The binder in this story covers a patch of exposed β-strands and the C-terminal tail of its target, a FeS cluster biogenesis domain-containing protein from Anaerobacillus. The surface mixes aromatic and aliphatic side chains with acids and lysines, and the binder, a nanobody, meets it with all three CDR loops.

Target: MEILFTEAAHNYINEYLKCEGALLLFYDTDGCGCAVNGVPVLFITSQKDVEMLEQIKTNGIPIYMYKKHTVFFDDQLNIDYVNGRLKLFSKNQVFVHKMAFKKLENHE

Starting nanobody: QVQLQESGGGLVQAGGSLRLSCAASGNTRGIFEYGWYRQAPGKEREFVASIYIFGSTDYADSVKGRFTISRDNAKNTVYLQMNSLKPEDTAVYYCAVDDYSSYDVSDEYDYWGQGTQVTVSS

Predicted structure:
């Protein structure tokens, strides 16, 4: 499985990613047990949260995933920045047109 | 869109235990973080603990080893188990949640409860 960033997506993500941050692509199934209800979300989190997860090959910033989530996607994905939001798609389908992108911070 | 209801506060002697609950209702689909904050009289609100949908937790240094946050996904409920309570833990405890439906990268917590009083006597 491989994920390719466009230049626009790479630049946008880097505005928020710190040198210690890690990208987690999470597939939230909300307990329904069916793949059609899953929502892909891109999180910026700490390296400790991803150290035991699968690292996905990219053309830039590493992405981590739970192995059980990779089966819901295609072998090659693209992330683009379009209309002010990240888009996740393959040559076969668009998985999400406006993907949520959240940085996990300690609220002090 | 999301309503939070805290419970489980009260008066307890130093060294005692309490368990706080926060039940979420409404449009809970996009919740990815639950947090507990507290505010003592004359002080600013401070972080206590958080839990993410992927299970990772974070704690303020002042409560590490004494407090445990946990989540019941089936009930949309988060808990704060507070052990070895000290008078310094006396505060109003607030539940807060963040969700990903806003699409903003660095949102503050989107929803807050009204708080529950915890009083630890010496």
């Amino acid at each position: 499985m491989e994920i390719l960033f466009t230049e626009a997506a790479h630049n946008y993500i880097n505005e928020y990613l710190k040198c210690e941050g890690a990208l987690l692509l999470f597939y939230d199934t909300d307990g329904c047990g069916c793949a059609v209800n899953g929502v892909p979300v891109l999180f910026i989190t700490s390296q400790k949260d991803v150290e035991m997860l699968e690292q996905i090959k990219t053309n830039g910033i590493p992405i981590y995933m739970y192995k059980k989530h990779t089966v819901f996607f295609d072998d090659q994905l693209n992330i683009d920045y379009v209309n002010g939001r990240l888009k996740l798609f393959s040559k076969n389908q668009v998985f999400v047109h406006k993907m949520a992108f959240k940085k996990l911070e300690n609220h002090e | 869109q999301v309503q939070l209801q805290e419970s489980g506060g009260g008066l307890v002697q130093a060294g005692g235990s309490l368990r706080l609950s926060c039940a979420a209702s409404g449009n809970t689909r996009g919740i990815f973080e639950y947090g507990w904050y507290r505010q003592a009289p004359g002080k600013e609100r401070e972080f206590v603990a958080s839990i993410y949908i992927f299970g990772s937790t974070d704690y303020a240094d002042s409560v590490k080893g004494r407090f445990t946050i946990s989540r019941d996904n089936a009930k949309n409920t988060v808990y704060l188990q507070m052990n070895s309570l000290k008078p310094e833990d006396t505060a109003v405890y607030y539940c807060a949640v963040d969700d990903y439906s806003s699409y903003d990268v660095s949102d503050e917590y989107d929803y807050w409860g009204q708080g529950t009083q915890v009083t630890v006597s010496s």

Every structure and outcome here is a prediction, made by modelling an interface and rating it, with nothing measured. Numbering runs sequentially along each chain, without an antibody scheme. Swaps are always in the nanobody, and each design is compared with the parent sequence, the best one so far.

## A proline and two glutamates

What does I53→P + D58→E + Y103→E do? In CDR2, I53 rests on the target's F26 and D58 has no steady partner, while CDR3's Y103 lies against target R85, K98, M99 and A100.

The design ranks far lower, with no reliable pose. Proline may distort CDR2, or glutamate may be a poor substitute for the ring's packing.

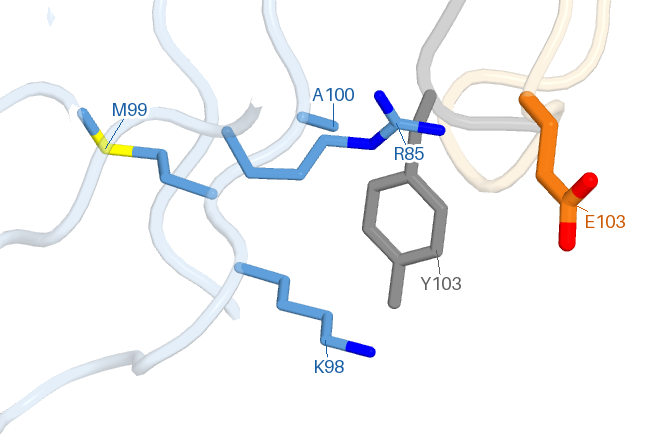
Y103→E laid onto the earlier pose near target R85, K98, M99 and A100, with the old side chain gray, the new one orange and the target blue. In every panel, a dashed line is a polar contact in that particular model; the text counts only contacts that most of the models share.

## Removing two acids

How about E33→I + D98→G? E33 in CDR1 only grazes the target's E105 and H107, and D98 in CDR3 has no lasting contact.

This ranks far higher and becomes the parent sequence. Neither new residue holds onto the target, but elsewhere binder I53 gains target F43 and binder D58 hydrogen-bonds to the target's H107 backbone, while a couple of CDR3 contacts lapse. Shedding negative charge near an acidic tail may help, or the loops may settle differently; the contacts don't decide it.

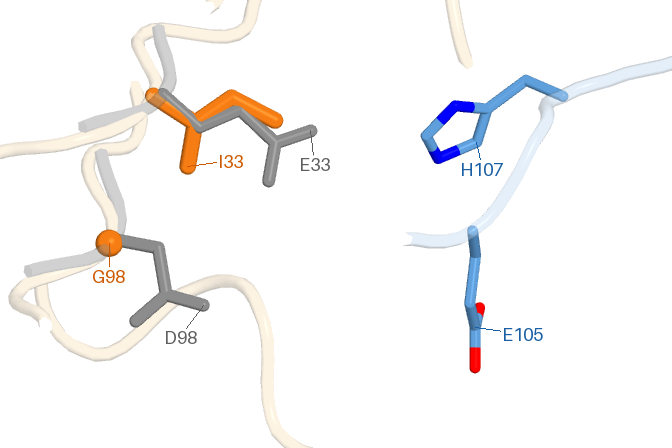
E33→I + D98→G, with target E105 and H107.

## One swap in each loop

Can the interface take R29→K + I53→G + V105→S? R29 forms salt bridges with target D28 and D30, and I53 sits on target F26, D28 and F43. V105 packs against the target's Y16 and F101 to K103, pairing backbones with K103.

It ranks far lower and finds no dependable pose. Two hydrophobic side chains and arginine's forked hydrogen-bonding group go at once, so any could be responsible.

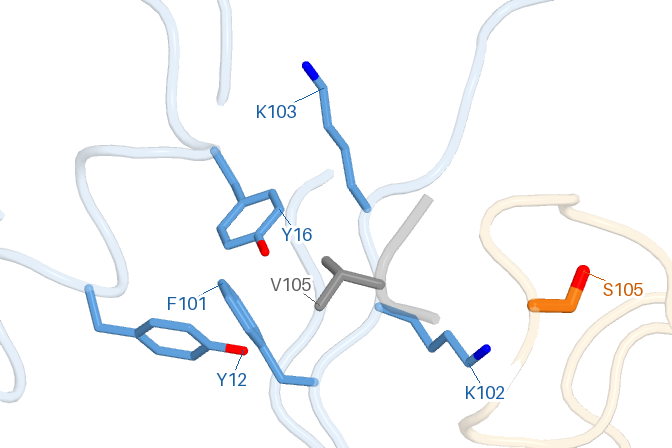
V105→S laid onto the earlier pose, beside target Y12, Y16, F101, K102 and K103.

## Valine and leucine

What happens with I53→V + Y100→L? I53 covers target F26, D28 and F43. Y100, in CDR3, hydrogen-bonds to target D28 and lies over V39, V41, A100 and K102.

The ranking falls steeply, and the pose is uncertain. Both replacements are smaller, and leucine has no hydroxyl for D28, so gaps and a lost bond are plausible causes.

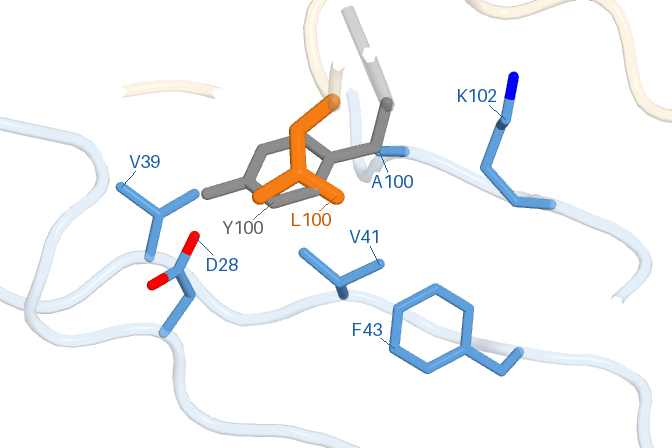
Y100→L among target D28, V39, V41, F43, A100 and K102.

## Reworking CDR3

How does Y100→W + D107→Y + E108→K fare? Y100 bridges target D28 and the nearby valines, and D107 makes a backbone hydrogen bond with target K102. The binder's E108 touches target L104 and bonds to the backbone of E105, close to that residue's like charge.

Far lower is the answer, without a credible pose. Lysine should suit the neighboring acid, but any benefit is presumably swamped by the other changes to the loop.

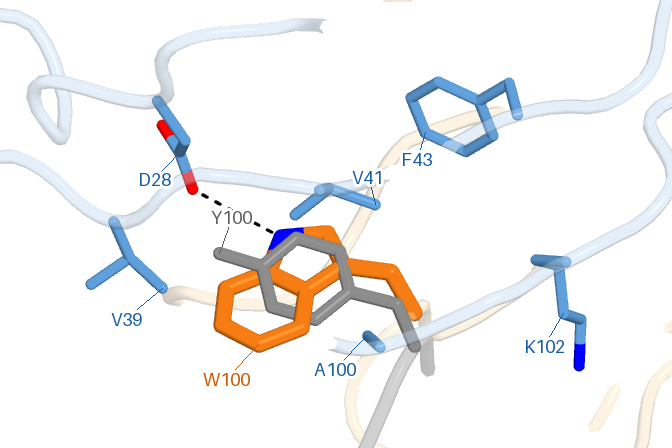
Y100→W with target D28, V39, V41, F43, A100 and K102.

## Replacing two aromatics

What about F54→I + Y100→P? CDR2's F54 nestles among target L24, F26, F43, D49, Y66 and L104, while Y100 covers the D28 and V41 area.

The result ranks far below the parent sequence, with no trustworthy placement. Two broad packing surfaces disappear, and proline probably constrains CDR3 as well.

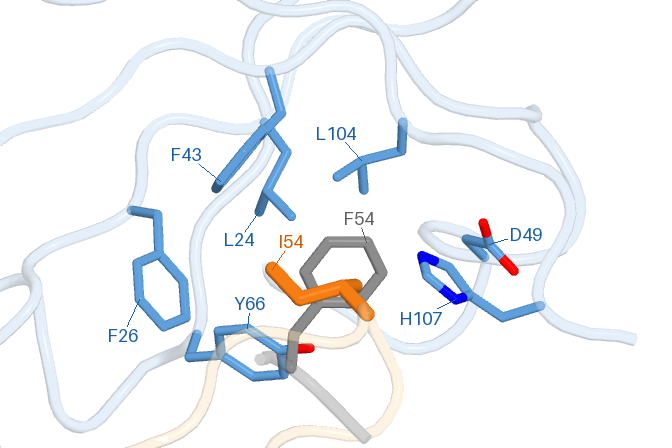
F54→I amid target L24, F26, F43, D49, Y66 and L104.

## Trading rings

Do the tyrosines tolerate Y52→F + Y100→W? Y52, in CDR2, leans on target L104 and hydrogen-bonds to the E105 backbone. Y100 has its bond to target D28.

They don't as a pair: the design ranks far lower and has no convincing pose. Both hydroxyls are gone, and tryptophan may be too bulky for its site.

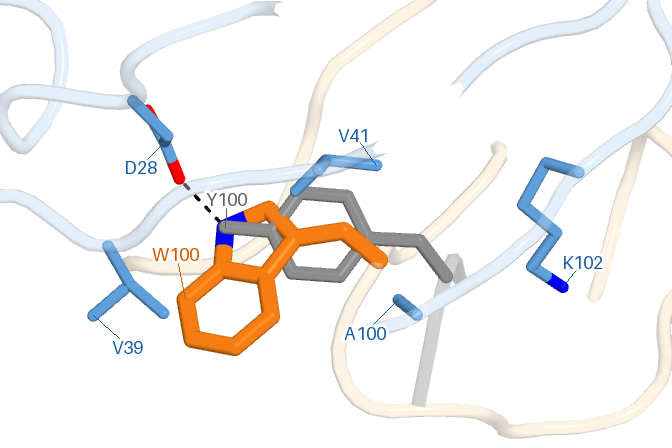
Y100→W beside target D28, V39, V41, A100 and K102.

## Tryptophan at 105

What does V105→W do alone? The valine tucks against target Y16, F101, K102 and K103, and shares a backbone hydrogen bond with K103.

It ranks lower. Tryptophan keeps three of those neighbors but loses F101 and the backbone pairing, and binder D107 lets go of target K102. The large ring likely pushes CDR3 off the target's strand.

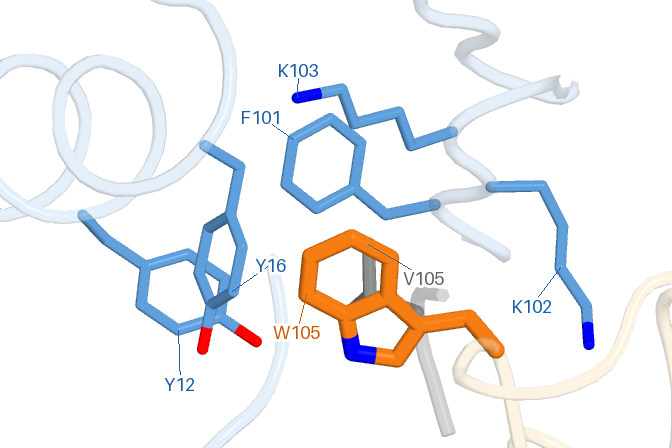
V105→W near target Y12, Y16, F101, K102 and K103.

## Changing two rings in CDR2

Where does F54→W + Y59→S land? F54 fills the hydrophobic patch around target F26 and F43, with a backbone hydrogen bond to Y66. Y59 just brushes target H107.

It ranks about level, so the parent sequence stays. Tryptophan keeps the hydrophobic neighbors, and serine makes no steady contact. Several CDR2 hydrogen bonds vanish while binder D110 gains a salt bridge to target K102. The patch seems to have room for a larger ring.

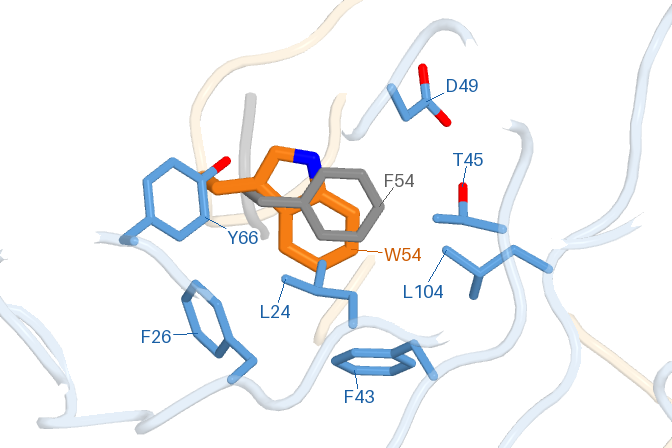
F54→W with target L24, F26, F43, Y66 and L104.

## Two leucines and an aspartate

What comes of D99→L + S102→D + S106→L in CDR3? D99 barely reaches target K102, S102 hydrogen-bonds to that lysine, and S106 skims target Y16 and K103.

The design ranks higher, and all three swaps are carried forward. D102 forms a salt bridge with the lysine, L106 packs on Y16 and K103, and L99 stays marginal. Charge pairing and added hydrophobic cover are both likely contributors, though neither is tested alone.

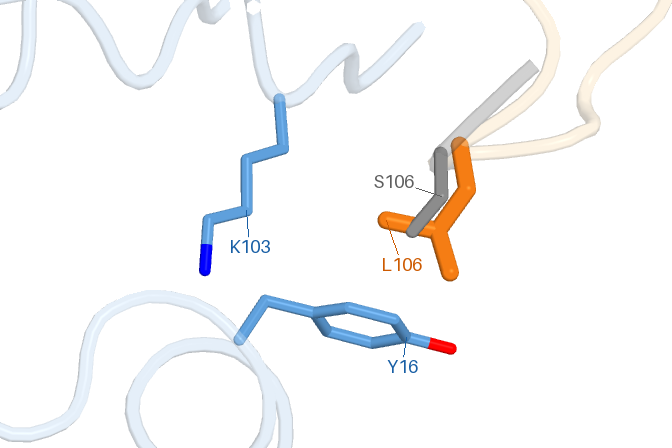
S106→L next to target Y16 and K103.

## Lysine at 53

Does I53→K suit a site where isoleucine touches the target's acidic D28 as well as F26 and F43?

The ranking drops sharply, and no firm pose emerges. Even with an acid nearby, placing a charge against two phenylalanines is probably costly.

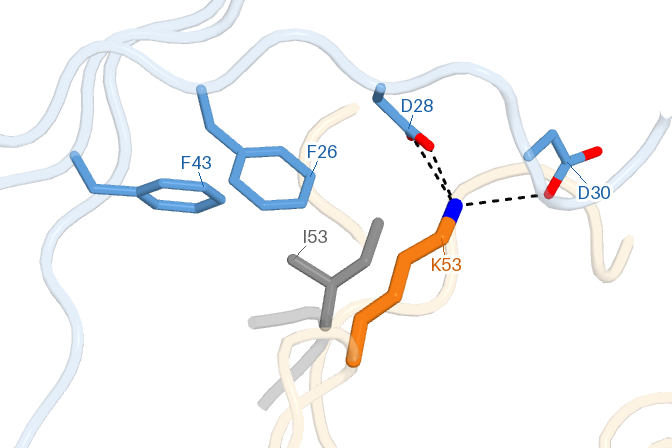
I53→K beside target F26, D28, D30 and F43.

## Along the paired strand

What follows from D104→R + V105→S? D104 makes a backbone hydrogen bond with target K102, and V105 packs on Y16 and F101 while pairing with K103.

This ranks far lower. Arginine finds no steady partner, serine manages only a backbone bond to K102, and the binder's D102 salt bridge breaks. A positive charge near the target's lysines, plus lost hydrophobic packing, may loosen the whole stretch.

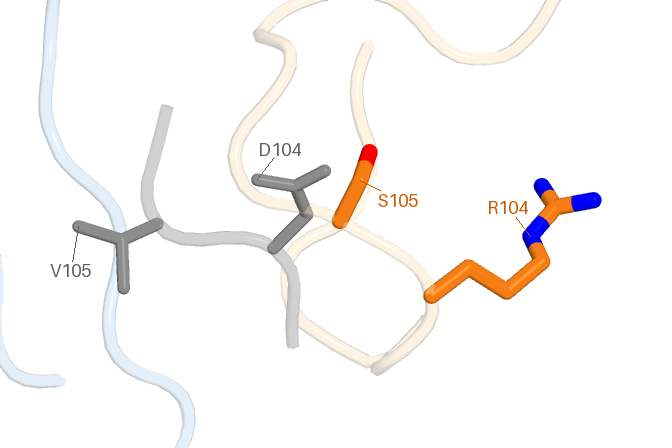
V105→S + D104→R, with the old binder laid onto the new pose and no target residue close enough to draw.

## Isoleucine at 108

How does E108→I play out? This binder glutamate hydrogen-bonds to the backbone of target E105 while sitting near its negative side chain.

The ranking is essentially unchanged, and the swap is not kept. Isoleucine packs on target L104 and E105. Gaining that contact and easing repulsion may roughly offset the lost bond.

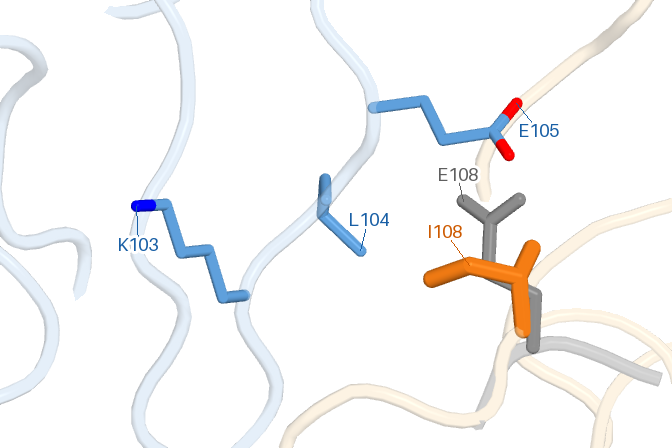
E108→I with target K103, L104 and E105.

## Two bases and a tryptophan

Is there room for F32→R + Y52→W + I53→K? CDR1's F32 packs on target F43, K102 and L104, Y52 meets L104 and E105, and I53 sits on F26, D28 and F43.

The design lands far lower, its pose unresolved. I53→K had that effect alone, so this says little about the other two.

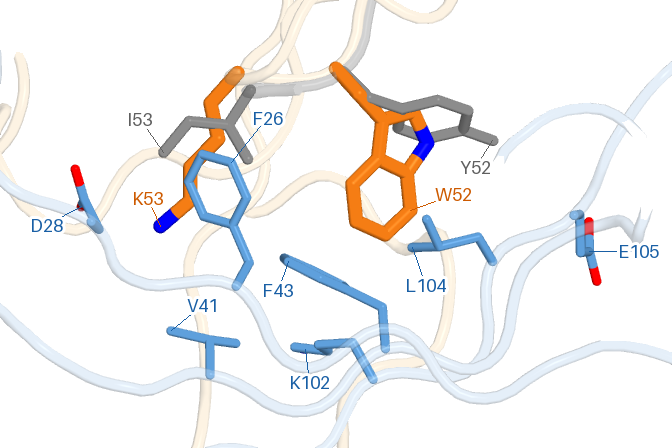
I53→K + Y52→W laid onto the earlier pose, with target F26, D28, F43, L104 and E105.

## Threonine at 53

Can I53→T stand in for isoleucine against target F26, D28 and F43?

It ranks far lower, with no settled pose. Threonine is also β-branched, but it is shorter and polar, so it likely covers the rings poorly.

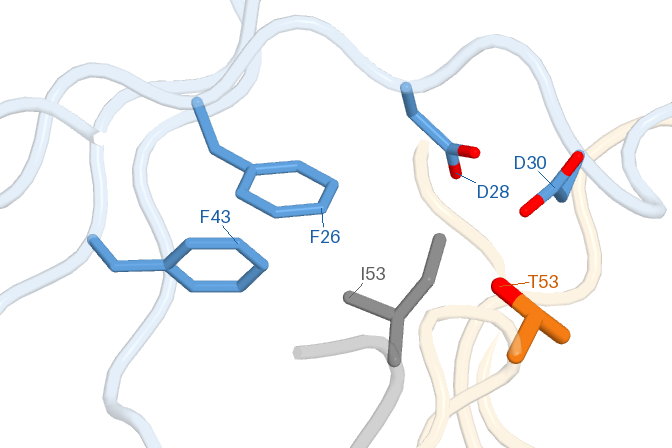
I53→T near target F26, D28, D30 and F43.

## Alanine, tryptophan and asparagine

What is the effect of F54→A + Y100→W + D102→N? F54 occupies the patch by target F26 and Y66, Y100 bonds to target D28, and D102 pairs with target K102.

Down it goes, ranking far lower without a reliable pose. Alanine would leave the patch bare and asparagine cannot form the salt bridge, but the swaps' shares can't be separated.

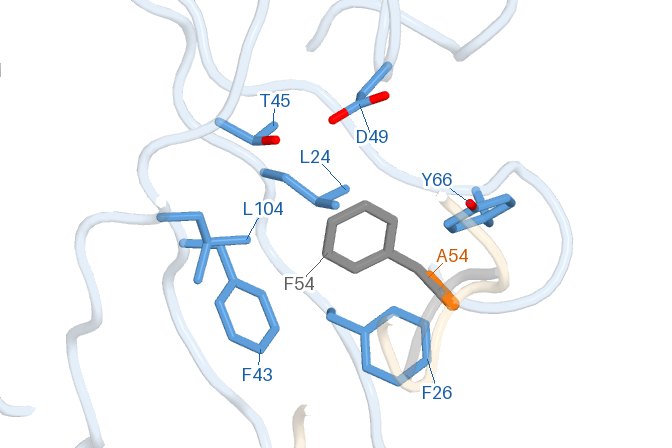
F54→A laid onto the earlier pose, among target L24, F26, F43, Y66 and L104.

## Leucine at 53

What about I53→L, which brings an isomer of isoleucine to target F26, D28 and F43?

Even this ranks far lower and leaves the pose in doubt. Size and hydrophobicity are preserved, so the site appears to need isoleucine's particular shape as well as its bulk.

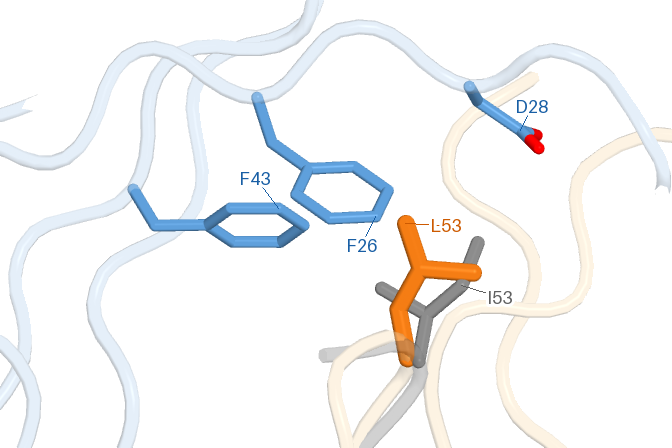
I53→L laid onto the earlier pose beside target F26, D28 and F43.

## Lysine, leucine and glutamine

How does R29→K + Y52→L + V105→Q compare? R29 grips target D28 and D30 and bonds to the D28 and N37 backbones. Y52 contacts target L104 and E105, and V105 lies along the K103 strand.

It ranks far below the parent sequence. Lysine merely grazes target V39, leucine keeps only L104, and glutamine hardly touches K102. The binder's D102 salt bridge goes too. Positive charge alone seems insufficient to reproduce arginine's network.

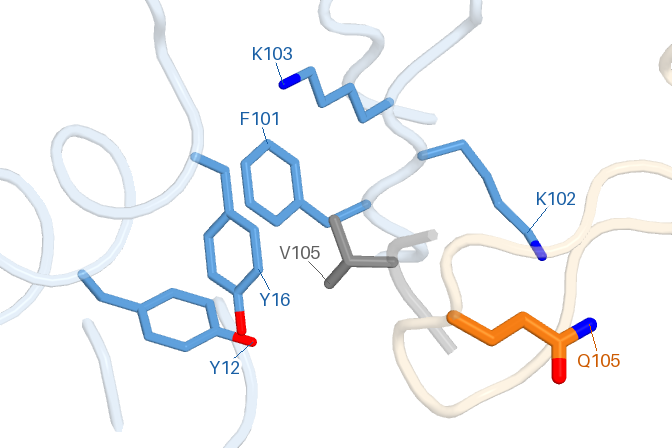
V105→Q with target Y12, Y16, F101, K102 and K103.

## Arginine at 52

What does Y52→R do, where tyrosine packs on target L104 and hydrogen-bonds to the E105 backbone?

The design ranks higher and becomes the parent sequence. Arginine preserves both contacts and adds a salt bridge to target D49. Binder D58, Y59 and K64 also engage the target's E108. Arginine's long stem can probably do the ring's packing while its charged tip reaches the acid.

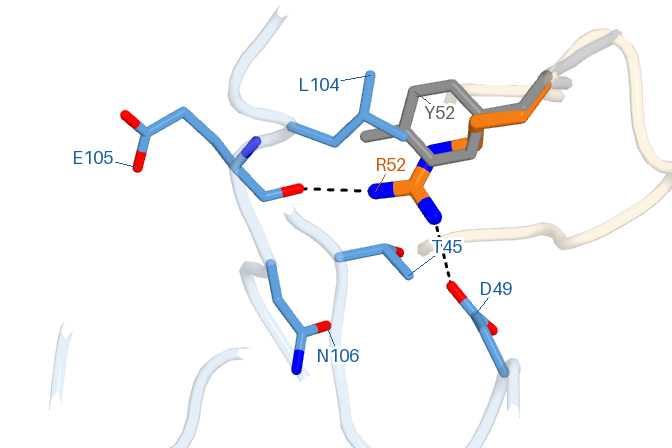
Y52→R with target T45, D49, L104, E105 and N106.

## What this target wants

The best design carries E33→I + Y52→R + D98→G + D99→L + S102→D + S106→L. It ranks far above the start, with a confidently predicted interface.

Final nanobody: QVQLQESGGGLVQAGGSLRLSCAASGNTRGIFIYGWYRQAPGKEREFVASIRIFGSTDYADSVKGRFTISRDNAKNTVYLQMNSLKPEDTAVYYCAVGLYSDYDVLDEYDYWGQGTQVTVSS

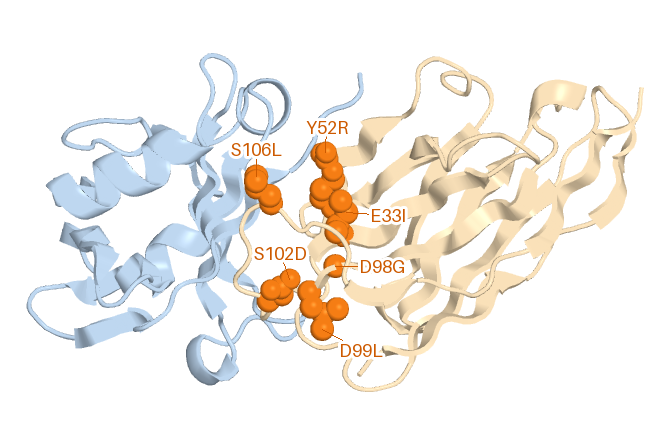
The final complex, with the target pale blue, the binder pale orange and the changed side chains as orange spheres.

The predictions favor a closely fitted hydrophobic center on the target's F26, F43 and L104, supplied by binder F32, I53 and a large aromatic at 54. Isoleucine at 53 is the strictest preference seen: lysine, threonine and leucine each rank far lower alone. Y100 also looks worth keeping, although it is only ever replaced alongside other swaps.

In CDR3, the models favor compact V105, with its backbone paired to target K103, and leucine at 106 against Y16. Around the edges they favor complementary charges: binder R29 for target D28 and D30, R52 for D49, and D102 for K102. Binder position 108 accepts either glutamate or isoleucine, and the acids at 33 and 98 are better gone, at least together.

The changes to avoid, by these predictions, are charge or altered shape at 53, bulky or polar residues at 105, and combinations that strip the aromatic rings from 54 and 100.